Editing an antibody Fv against an actinomycete acylphosphatase

The binder covered a surface of the acylphosphatase made mostly of loops: a glycine-rich loop, an arginine-rich loop leading into a strand tyrosine, and the proline and tryptophan at the C-terminus. A neighbouring helix added an arginine and another tryptophan. All structures and binding effects described here were computed, and none was measured experimentally.

Target sequence: MSTQVRALIWVEGTVQGVGYRWWVTQHAERLGLVGHARNLSDGRVEIEAQGGSEAVQELIDMVTERRPRARRPGYTTGFLVEHHPPRPRAAGFHPW

Starting Fv, numbered sequentially along each chain: VH: QVQLVQSGAEVKKPGSSVKVSCKASGGSIGEVAISWVRQAPGQGLEWMGSIILLADYENYAQKFQGRVTITADESTSTAYMELSSLRSEDTAVYYCARNKNGGWPHWGQGTLVTVSS VL: DIQMTQSPSSVSASVGDRVTITCRASQGVYSDLNWYQQKPGKAPKLLIYAASTLQSGVPSRFSGSGSGTDFTLTISSLQPEDFATYYCQQDYFGNTFGQGTKVEIK

Modelled complex:
């Protein structure tokens, strides 16, 4: 098993009502990550990603890069990433 | 504060194309979603597609894929929708809408496109 | 594409009545569901987004509820200006509108 890491990411921009959480969920599931993507009342999207360190870093890069290689819905203007200890017994990725 | 003003009504022949414009004032168009919706007489709302210009992102409803092209010009704050190979069932009012968050609070006034032989 | 089915197709009601409109998605859309009001000859007006959040300037007699596949718009006490057609719209993946519900004077 790879080293488990956990990141919390907050993304600003035009990221609600545009399919962004659907897109994040598709890629998080492809990468084998658990966590969530949630619309916040201030217009940001909160993303929790837990899994192998390379997979988590790949998701971070995908959701934060200005010129995404994959077609990404939404337009990002800023982000914040925090690293946290993994949560035991986490399961699934949820676009809340 | 944000206003969307669309181009005027058009009458078109079958087989031709139409290009409807949507000019924004009081807000930007590059970093937000601009969507196009049509409504045939007496019918419901039907999403055609959306653009986020600065993200180089476009998404089209499957029904319209290949017939609709949505573009935008940030320097004139204007979005465009072009529908090709027109048929009589394309007779409708075409709306643009703008949103930055969930839900669409800003709509243009609508543009009637009539397709008749 | 995610299909949205509204019911009923029309409601005949009086001023003061409680009106309930439902919207069902063909697959889960979580809370990514919006409600619009449209009067003849006018563009739609946003009432509710994110299933239950009231848009600024919309009267509190309008409320939305539900998540996943089943959603409800409620008008607690119908007013004369509320006679219109109402549409739900999902924005989780693509955009899909319901077919509309017309609220008419009884």

Each mutant was made from the incumbent, the best design so far, and compared with it. Edits were carried forward only where stated.

The first mutant changed heavy-chain tyrosine 57 to glutamate and light-chain phenylalanine 93 to tyrosine. Tyr57 had lain against target Arg71, Arg72 and Pro73, and Phe93 against target Trp22. Predicted binding was reduced. Tyr93 kept its contact, while Glu57 hydrogen-bonded to the target Gly74 backbone but left both arginines, suggesting that opposite charge did not replace ring packing.

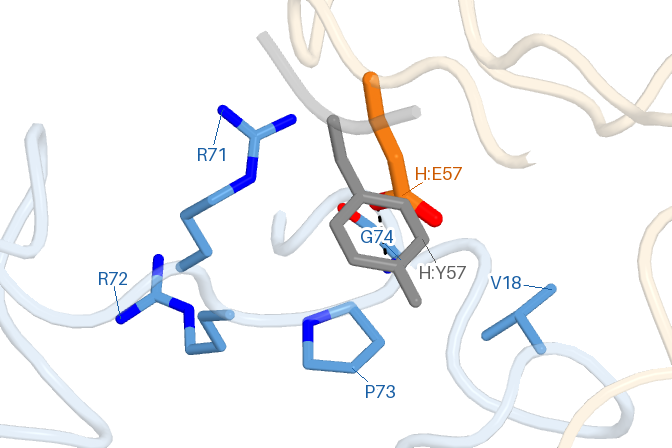
Heavy-chain tyrosine 57 (gray) to glutamate (orange), with target Arg71, Arg72, Pro73 and Gly74 (blue). In every panel, a dashed line is a polar contact in that particular model; a bond that most other predictions lack is treated as absent in the text.

Heavy-chain lysine 100 to tyrosine came with light-chain tyrosine 92 to glutamine. Lys100 had grazed target Gly13 through Gln16, and Tyr92 had rested on target Trp22 and Pro95. The predicted loss was large. Tyr100 found no steady partner and Gln92 only skimmed the surface, so lost aromatic packing plausibly contributed.

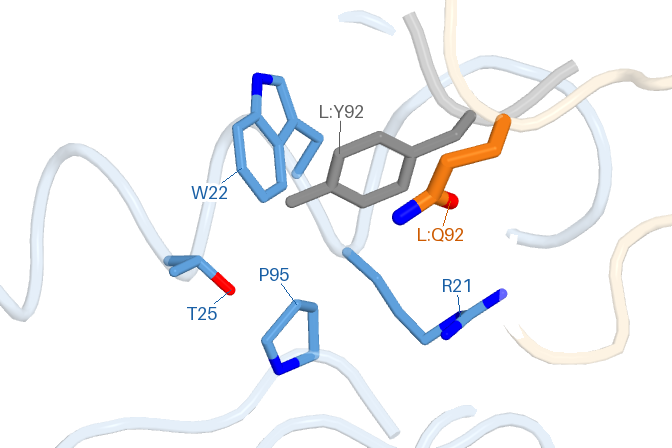
Light-chain tyrosine 92 to glutamine, near target Trp22 and Pro95.

Heavy-chain leucine 54 to alanine and light-chain phenylalanine 93 to lysine altered residues touching target Tyr75 and Trp22, respectively. Predicted binding was essentially unchanged. Both contacts survived, suggesting that neither required a large hydrophobic residue.

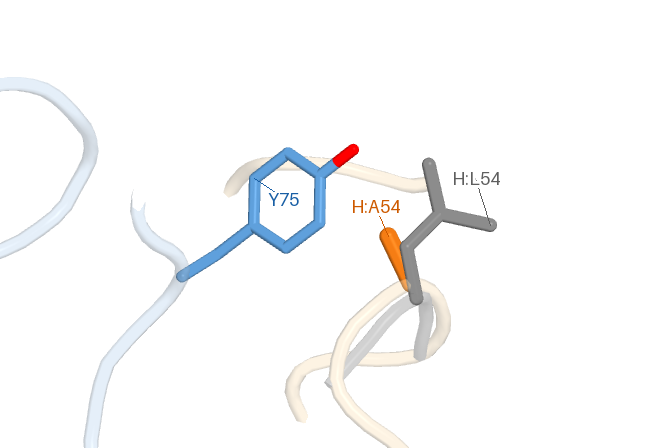
Heavy-chain leucine 54 to alanine, beside target Tyr75.

Two light-chain edits followed, tyrosine 30 to serine and aspartate 91 to lysine. Tyr30 had touched target Pro95, and Asp91 target Gly17. Predicted affinity decreased sharply. Ser30 hydrogen-bonded to target Arg21 and the Pro95 backbone, and Lys91 to the Gly17 backbone, but heavy-chain Ile52 lost target Val18. A positive charge may have suited this arginine-rich surface poorly.

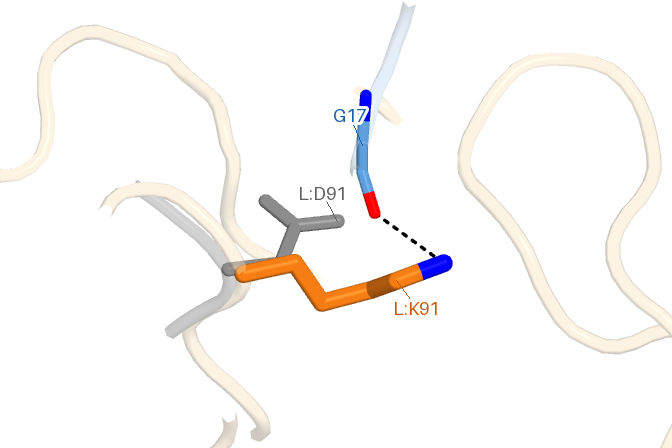
Light-chain aspartate 91 to lysine, beside target Gly17.

Heavy-chain glycine 102 to asparagine was paired with light-chain aspartate 32 to leucine. Gly102 had brushed target Gln16 and Gly17, while Asp32 had formed a salt bridge with target Arg21. This mutant was far inferior by the score. Asn102 hydrogen-bonded to both loop residues, but Leu32 merely leaned on the arginine, and heavy-chain Ala55 and Glu58 lost their contacts. The missing salt bridge was a likely cost.

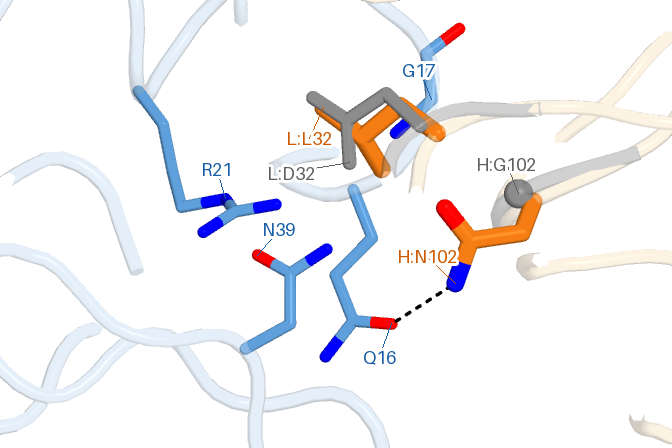
Heavy-chain glycine 102 to asparagine and light-chain aspartate 32 to leucine, with target Gln16, Gly17 and Arg21.

Heavy-chain glycine 102 to serine and light-chain tyrosine 92 to phenylalanine came next. The glycine had lightly touched target Gln16 and Gly17, and the tyrosine had covered target Trp22 and Pro95. Predicted binding was improved, and this mutant became the incumbent. Ser102 made only glancing contacts, now including target Asn39, and Phe92 kept the same partners. The contacts did not explain the gain or assign it to either edit.

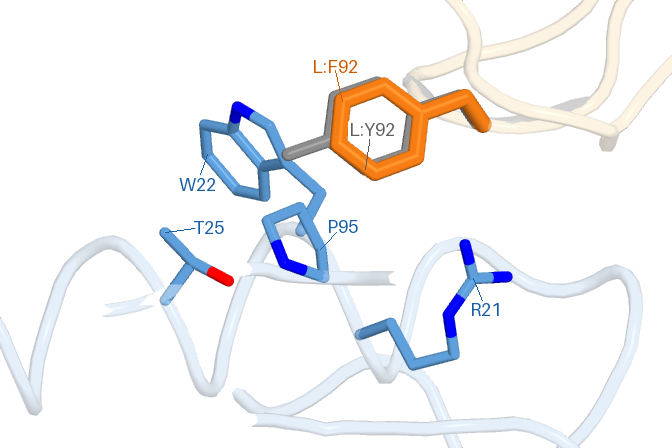
Light-chain tyrosine 92 to phenylalanine, near target Trp22 and Pro95.

The light-chain edits tyrosine 30 to methionine and aspartate 91 to histidine replaced the residues against target Pro95 and Gly17. A large predicted loss followed. Both contacts persisted and offered no explanation, though removal of the negative charge may have mattered.

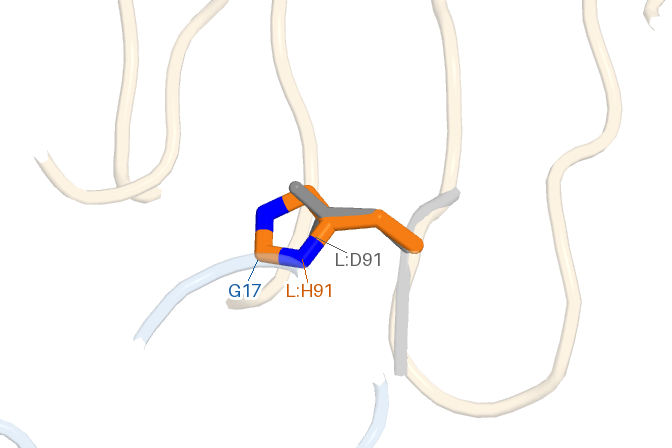
Light-chain aspartate 91 to histidine, beside target Gly17.

Heavy-chain isoleucine 52 to methionine accompanied light-chain tyrosine 30 to phenylalanine. Ile52 had sat against target Val18 and Gly74, and Tyr30 against target Pro95. Predicted affinity stayed about level. Met52 additionally reached target Thr14 and Pro73, Phe30 added target Trp96, and heavy-chain Glu58 formed a salt bridge with target Arg71. Broader contact alone was apparently insufficient.

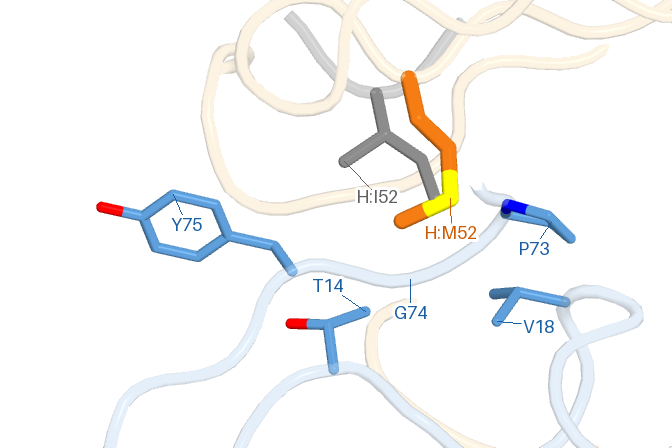
Heavy-chain isoleucine 52 to methionine, among target Thr14, Val18, Pro73 and Gly74.

The next heavy-chain edits were glutamate 31 to isoleucine and serine 102 to tyrosine. Glu31 had touched target Tyr75 and made a backbone hydrogen bond to target Thr14; Ser102 had grazed target Gln16, Gly17 and Asn39. Predicted binding was greatly reduced. Ile31 kept its contacts and Tyr102 hydrogen-bonded to Asn39, leaving lost charge or added bulk as unproven explanations.

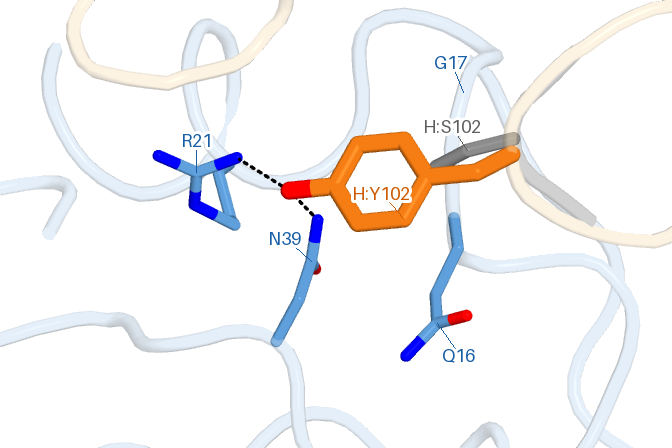
Heavy-chain serine 102 to tyrosine, near target Gln16, Gly17 and Asn39.

Heavy-chain serine 102 to glycine, a reversion at that same light touch with the target, was combined with heavy-chain glycine 103 to alanine, where there had been no lasting contact. The mutant was inferior by the score. Gly102 and heavy-chain Asn99 hydrogen-bonded to the target Gln16 backbone, while Ala103 remained unengaged. The cost may have lain in the shape of the binder's loop.

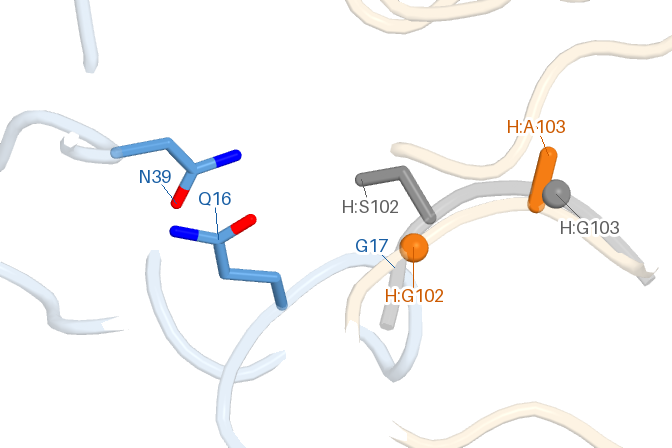
Heavy-chain serine 102 to glycine and glycine 103 to alanine, near target Gln16, Gly17 and Asn39.

Another heavy-chain pair changed tyrosine 57 to phenylalanine and serine 102 to aspartate. In the incumbent, Tyr57 met target Arg72 and Pro73, and Ser102 skimmed target Gln16, Gly17 and Asn39. Predicted affinity decreased. Phe57 kept its packing and added target Arg71. Asp102 lost contact, although heavy-chain Lys100 and Asn101 newly engaged target Gly13 through Val15. Either the missing tyrosine hydroxyl or a shifted binder loop could have been responsible.

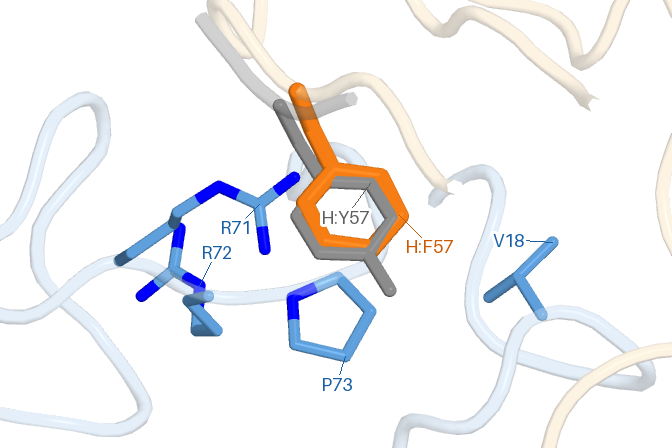
Heavy-chain tyrosine 57 to phenylalanine, with target Arg71, Arg72 and Pro73.

Heavy-chain isoleucine 52 to threonine was joined by light-chain phenylalanine 92 to histidine. Ile52 had contacted target Val18 and Gly74, and Phe92 target Trp22 and Pro95. The predicted loss was large. The complex could not be modelled reliably, so it remained conjecture that the added polarity had disrupted hydrophobic packing.

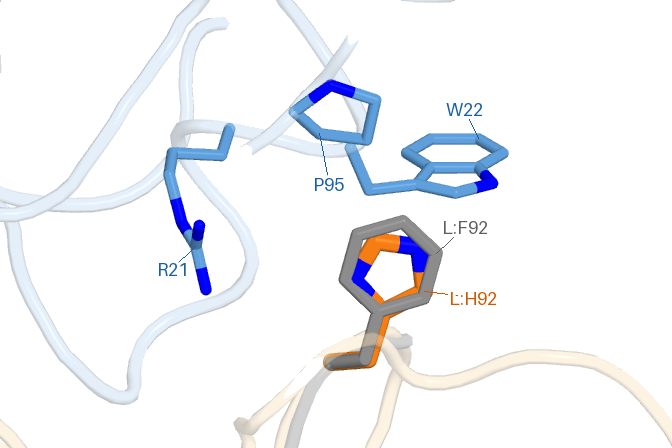
Light-chain phenylalanine 92 to histidine, with target Arg21, Trp22 and Pro95.

Heavy-chain alanine 55 to tyrosine and glutamate 58 to serine were tried together. Ala55 had touched target Tyr75, and the Glu58 backbone had hydrogen-bonded to target Arg71. Predicted affinity decreased steeply. Ser58 kept that bond, and Tyr55 spread across target Pro68, Arg72, Gly74 and Tyr75. The contacts gave no clear cause; crowding or the loss of an acid near the arginines was possible.

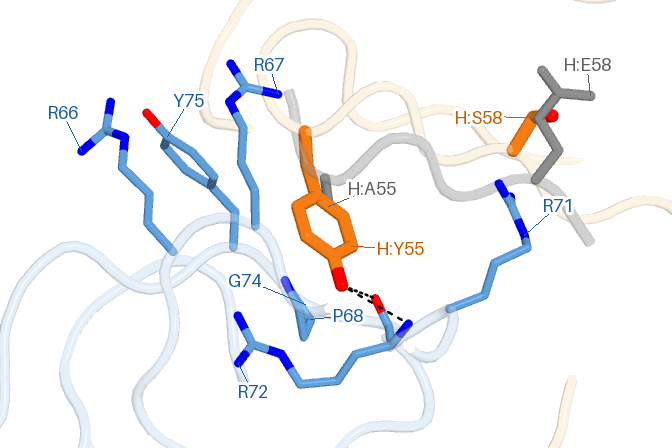
Heavy-chain alanine 55 to tyrosine and glutamate 58 to serine, with target Pro68, Arg71, Arg72 and Tyr75.

Heavy-chain isoleucine 52 to phenylalanine and light-chain aspartate 91 to asparagine changed one residue facing target Val18 and Gly74 and another facing target Gly17. By the score, the result was far inferior. Phe52 kept the same partners, and Asn91 added a hydrogen bond to the Gly17 backbone. Since asparagine resembles aspartate in shape, lost charge was again suspect, although the rigid Phe52 ring could also have fitted poorly.

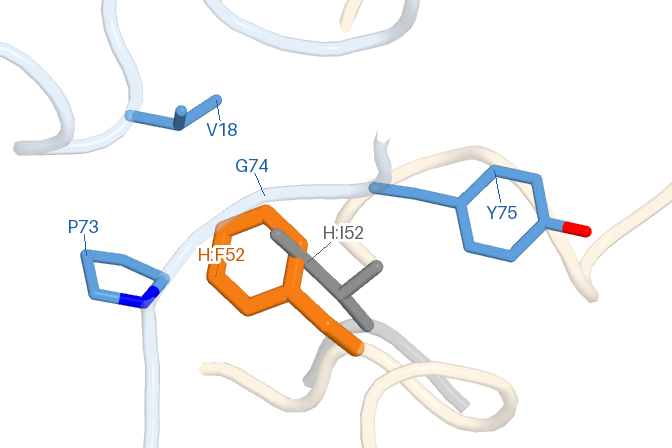
Heavy-chain isoleucine 52 to phenylalanine, near target Val18 and Gly74.

Light-chain aspartate 91 to glycine came with light-chain phenylalanine 92 to leucine. Asp91 had lain against target Gly17, and Phe92 had spanned target Trp22 and Pro95. Predicted binding was strongly reduced. Gly91 hardly reached the target and Leu92 held only Trp22, suggesting that the smaller residues left this patch underfilled.

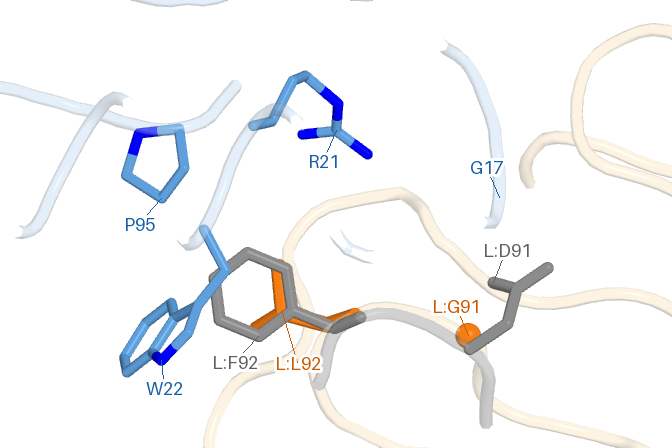
Light-chain aspartate 91 to glycine and phenylalanine 92 to leucine, with target Gly17, Trp22 and Pro95.

Heavy-chain leucine 54 to phenylalanine and alanine 55 to glycine altered neighbours that both touched target Tyr75. Predicted binding was about the same. Phe54 maintained contact while Gly55 nearly lost it, so this edge seemed tolerant, unless the edits offset each other.

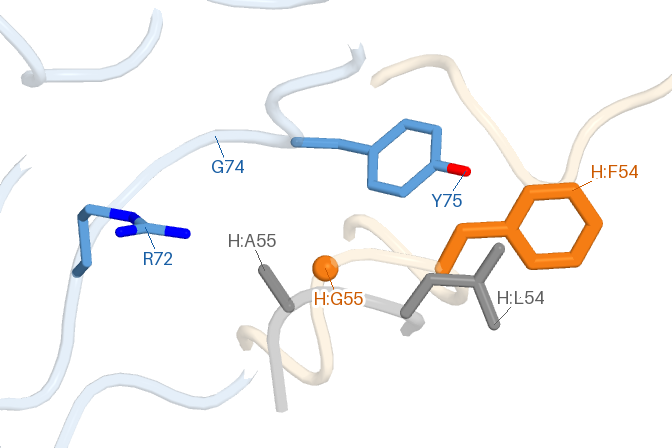
Heavy-chain leucine 54 to phenylalanine and alanine 55 to glycine, near target Gly74 and Tyr75.

Heavy-chain tyrosine 57 to threonine was combined with a light-chain reversion, phenylalanine 92 to tyrosine. Tyr57 had rested on target Arg72 and Pro73, and Phe92 on target Trp22 and Pro95. There was a predicted loss. Tyr92 kept both partners, but Thr57 only brushed Arg72, probably being too short to cover that loop. The reversion may also have contributed.

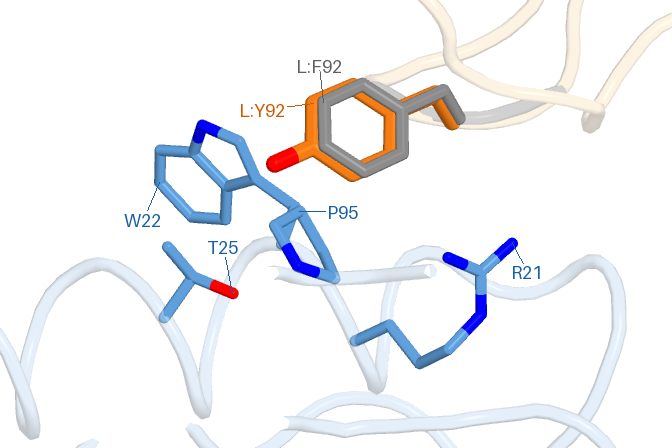
Light-chain phenylalanine 92 to tyrosine, near target Trp22 and Pro95.

Heavy-chain isoleucine 52 to methionine was paired with light-chain phenylalanine 93 to lysine. Ile52 had touched target Val18 and Gly74, and Phe93 target Trp22. Predicted affinity increased, and both edits entered the incumbent. Met52 added target Thr14 and Pro73, and Lys93 stayed against Trp22. Heavy-chain Tyr57 regained target Arg71, and heavy-chain Asn99 hydrogen-bonded to the target Gly17 backbone. Flexible methionine may have filled the space between the target loops better, but each edit had appeared in a neutral pairing, so neither could take sole credit.

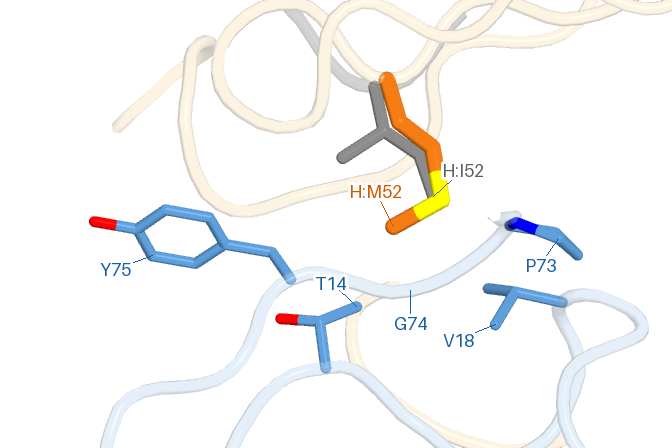
Heavy-chain isoleucine 52 to methionine, with target Thr14, Val18, Pro73 and Gly74.

That mutant was the best overall and was superior to the start by the score, with a confidently predicted interface. It carried heavy-chain Met52 and Ser102 and light-chain Phe92 and Lys93.

Final sequence: VH: QVQLVQSGAEVKKPGSSVKVSCKASGGSIGEVAISWVRQAPGQGLEWMGSIMLLADYENYAQKFQGRVTITADESTSTAYMELSSLRSEDTAVYYCARNKNSGWPHWGQGTLVTVSS VL: DIQMTQSPSSVSASVGDRVTITCRASQGVYSDLNWYQQKPGKAPKLLIYAASTLQSGVPSRFSGSGSGTDFTLTISSLQPEDFATYYCQQDFKGNTFGQGTKVEIK

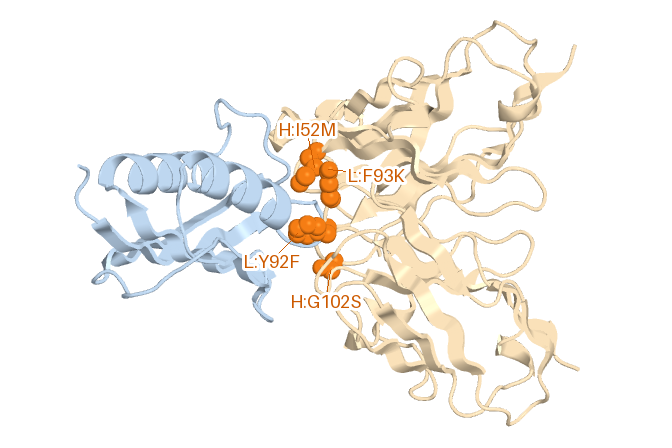
The final complex, with the target pale blue, the binder pale orange and side chains that differ from the start as orange spheres.

Because edits always came in pairs, the preferences of single positions remained inferences. Among light-chain residues, the predictions favored Asp32 opposite target Arg21, Asp91 against target Gly17, and a phenyl ring at 92 spanning target Trp22 and Pro95. An aromatic residue at 30 also suited Pro95, while 93 accepted lysine. Among heavy-chain residues, they favored a flexible hydrophobic side chain at 52 between target Val18 and Gly74, Tyr57 along the arginine-rich loop, small residues at 55 and 102, and retention of Glu31 and Glu58. Position 54 tolerated both smaller and larger nonpolar side chains.

The predictions disfavored mutants that removed the interface acids, put glutamine, histidine or leucine at light-chain 92, or placed tyrosine at heavy-chain 55 or 102. New hydrogen bonds repeatedly failed to rescue predicted binding when a negative charge or aromatic packing had been given up.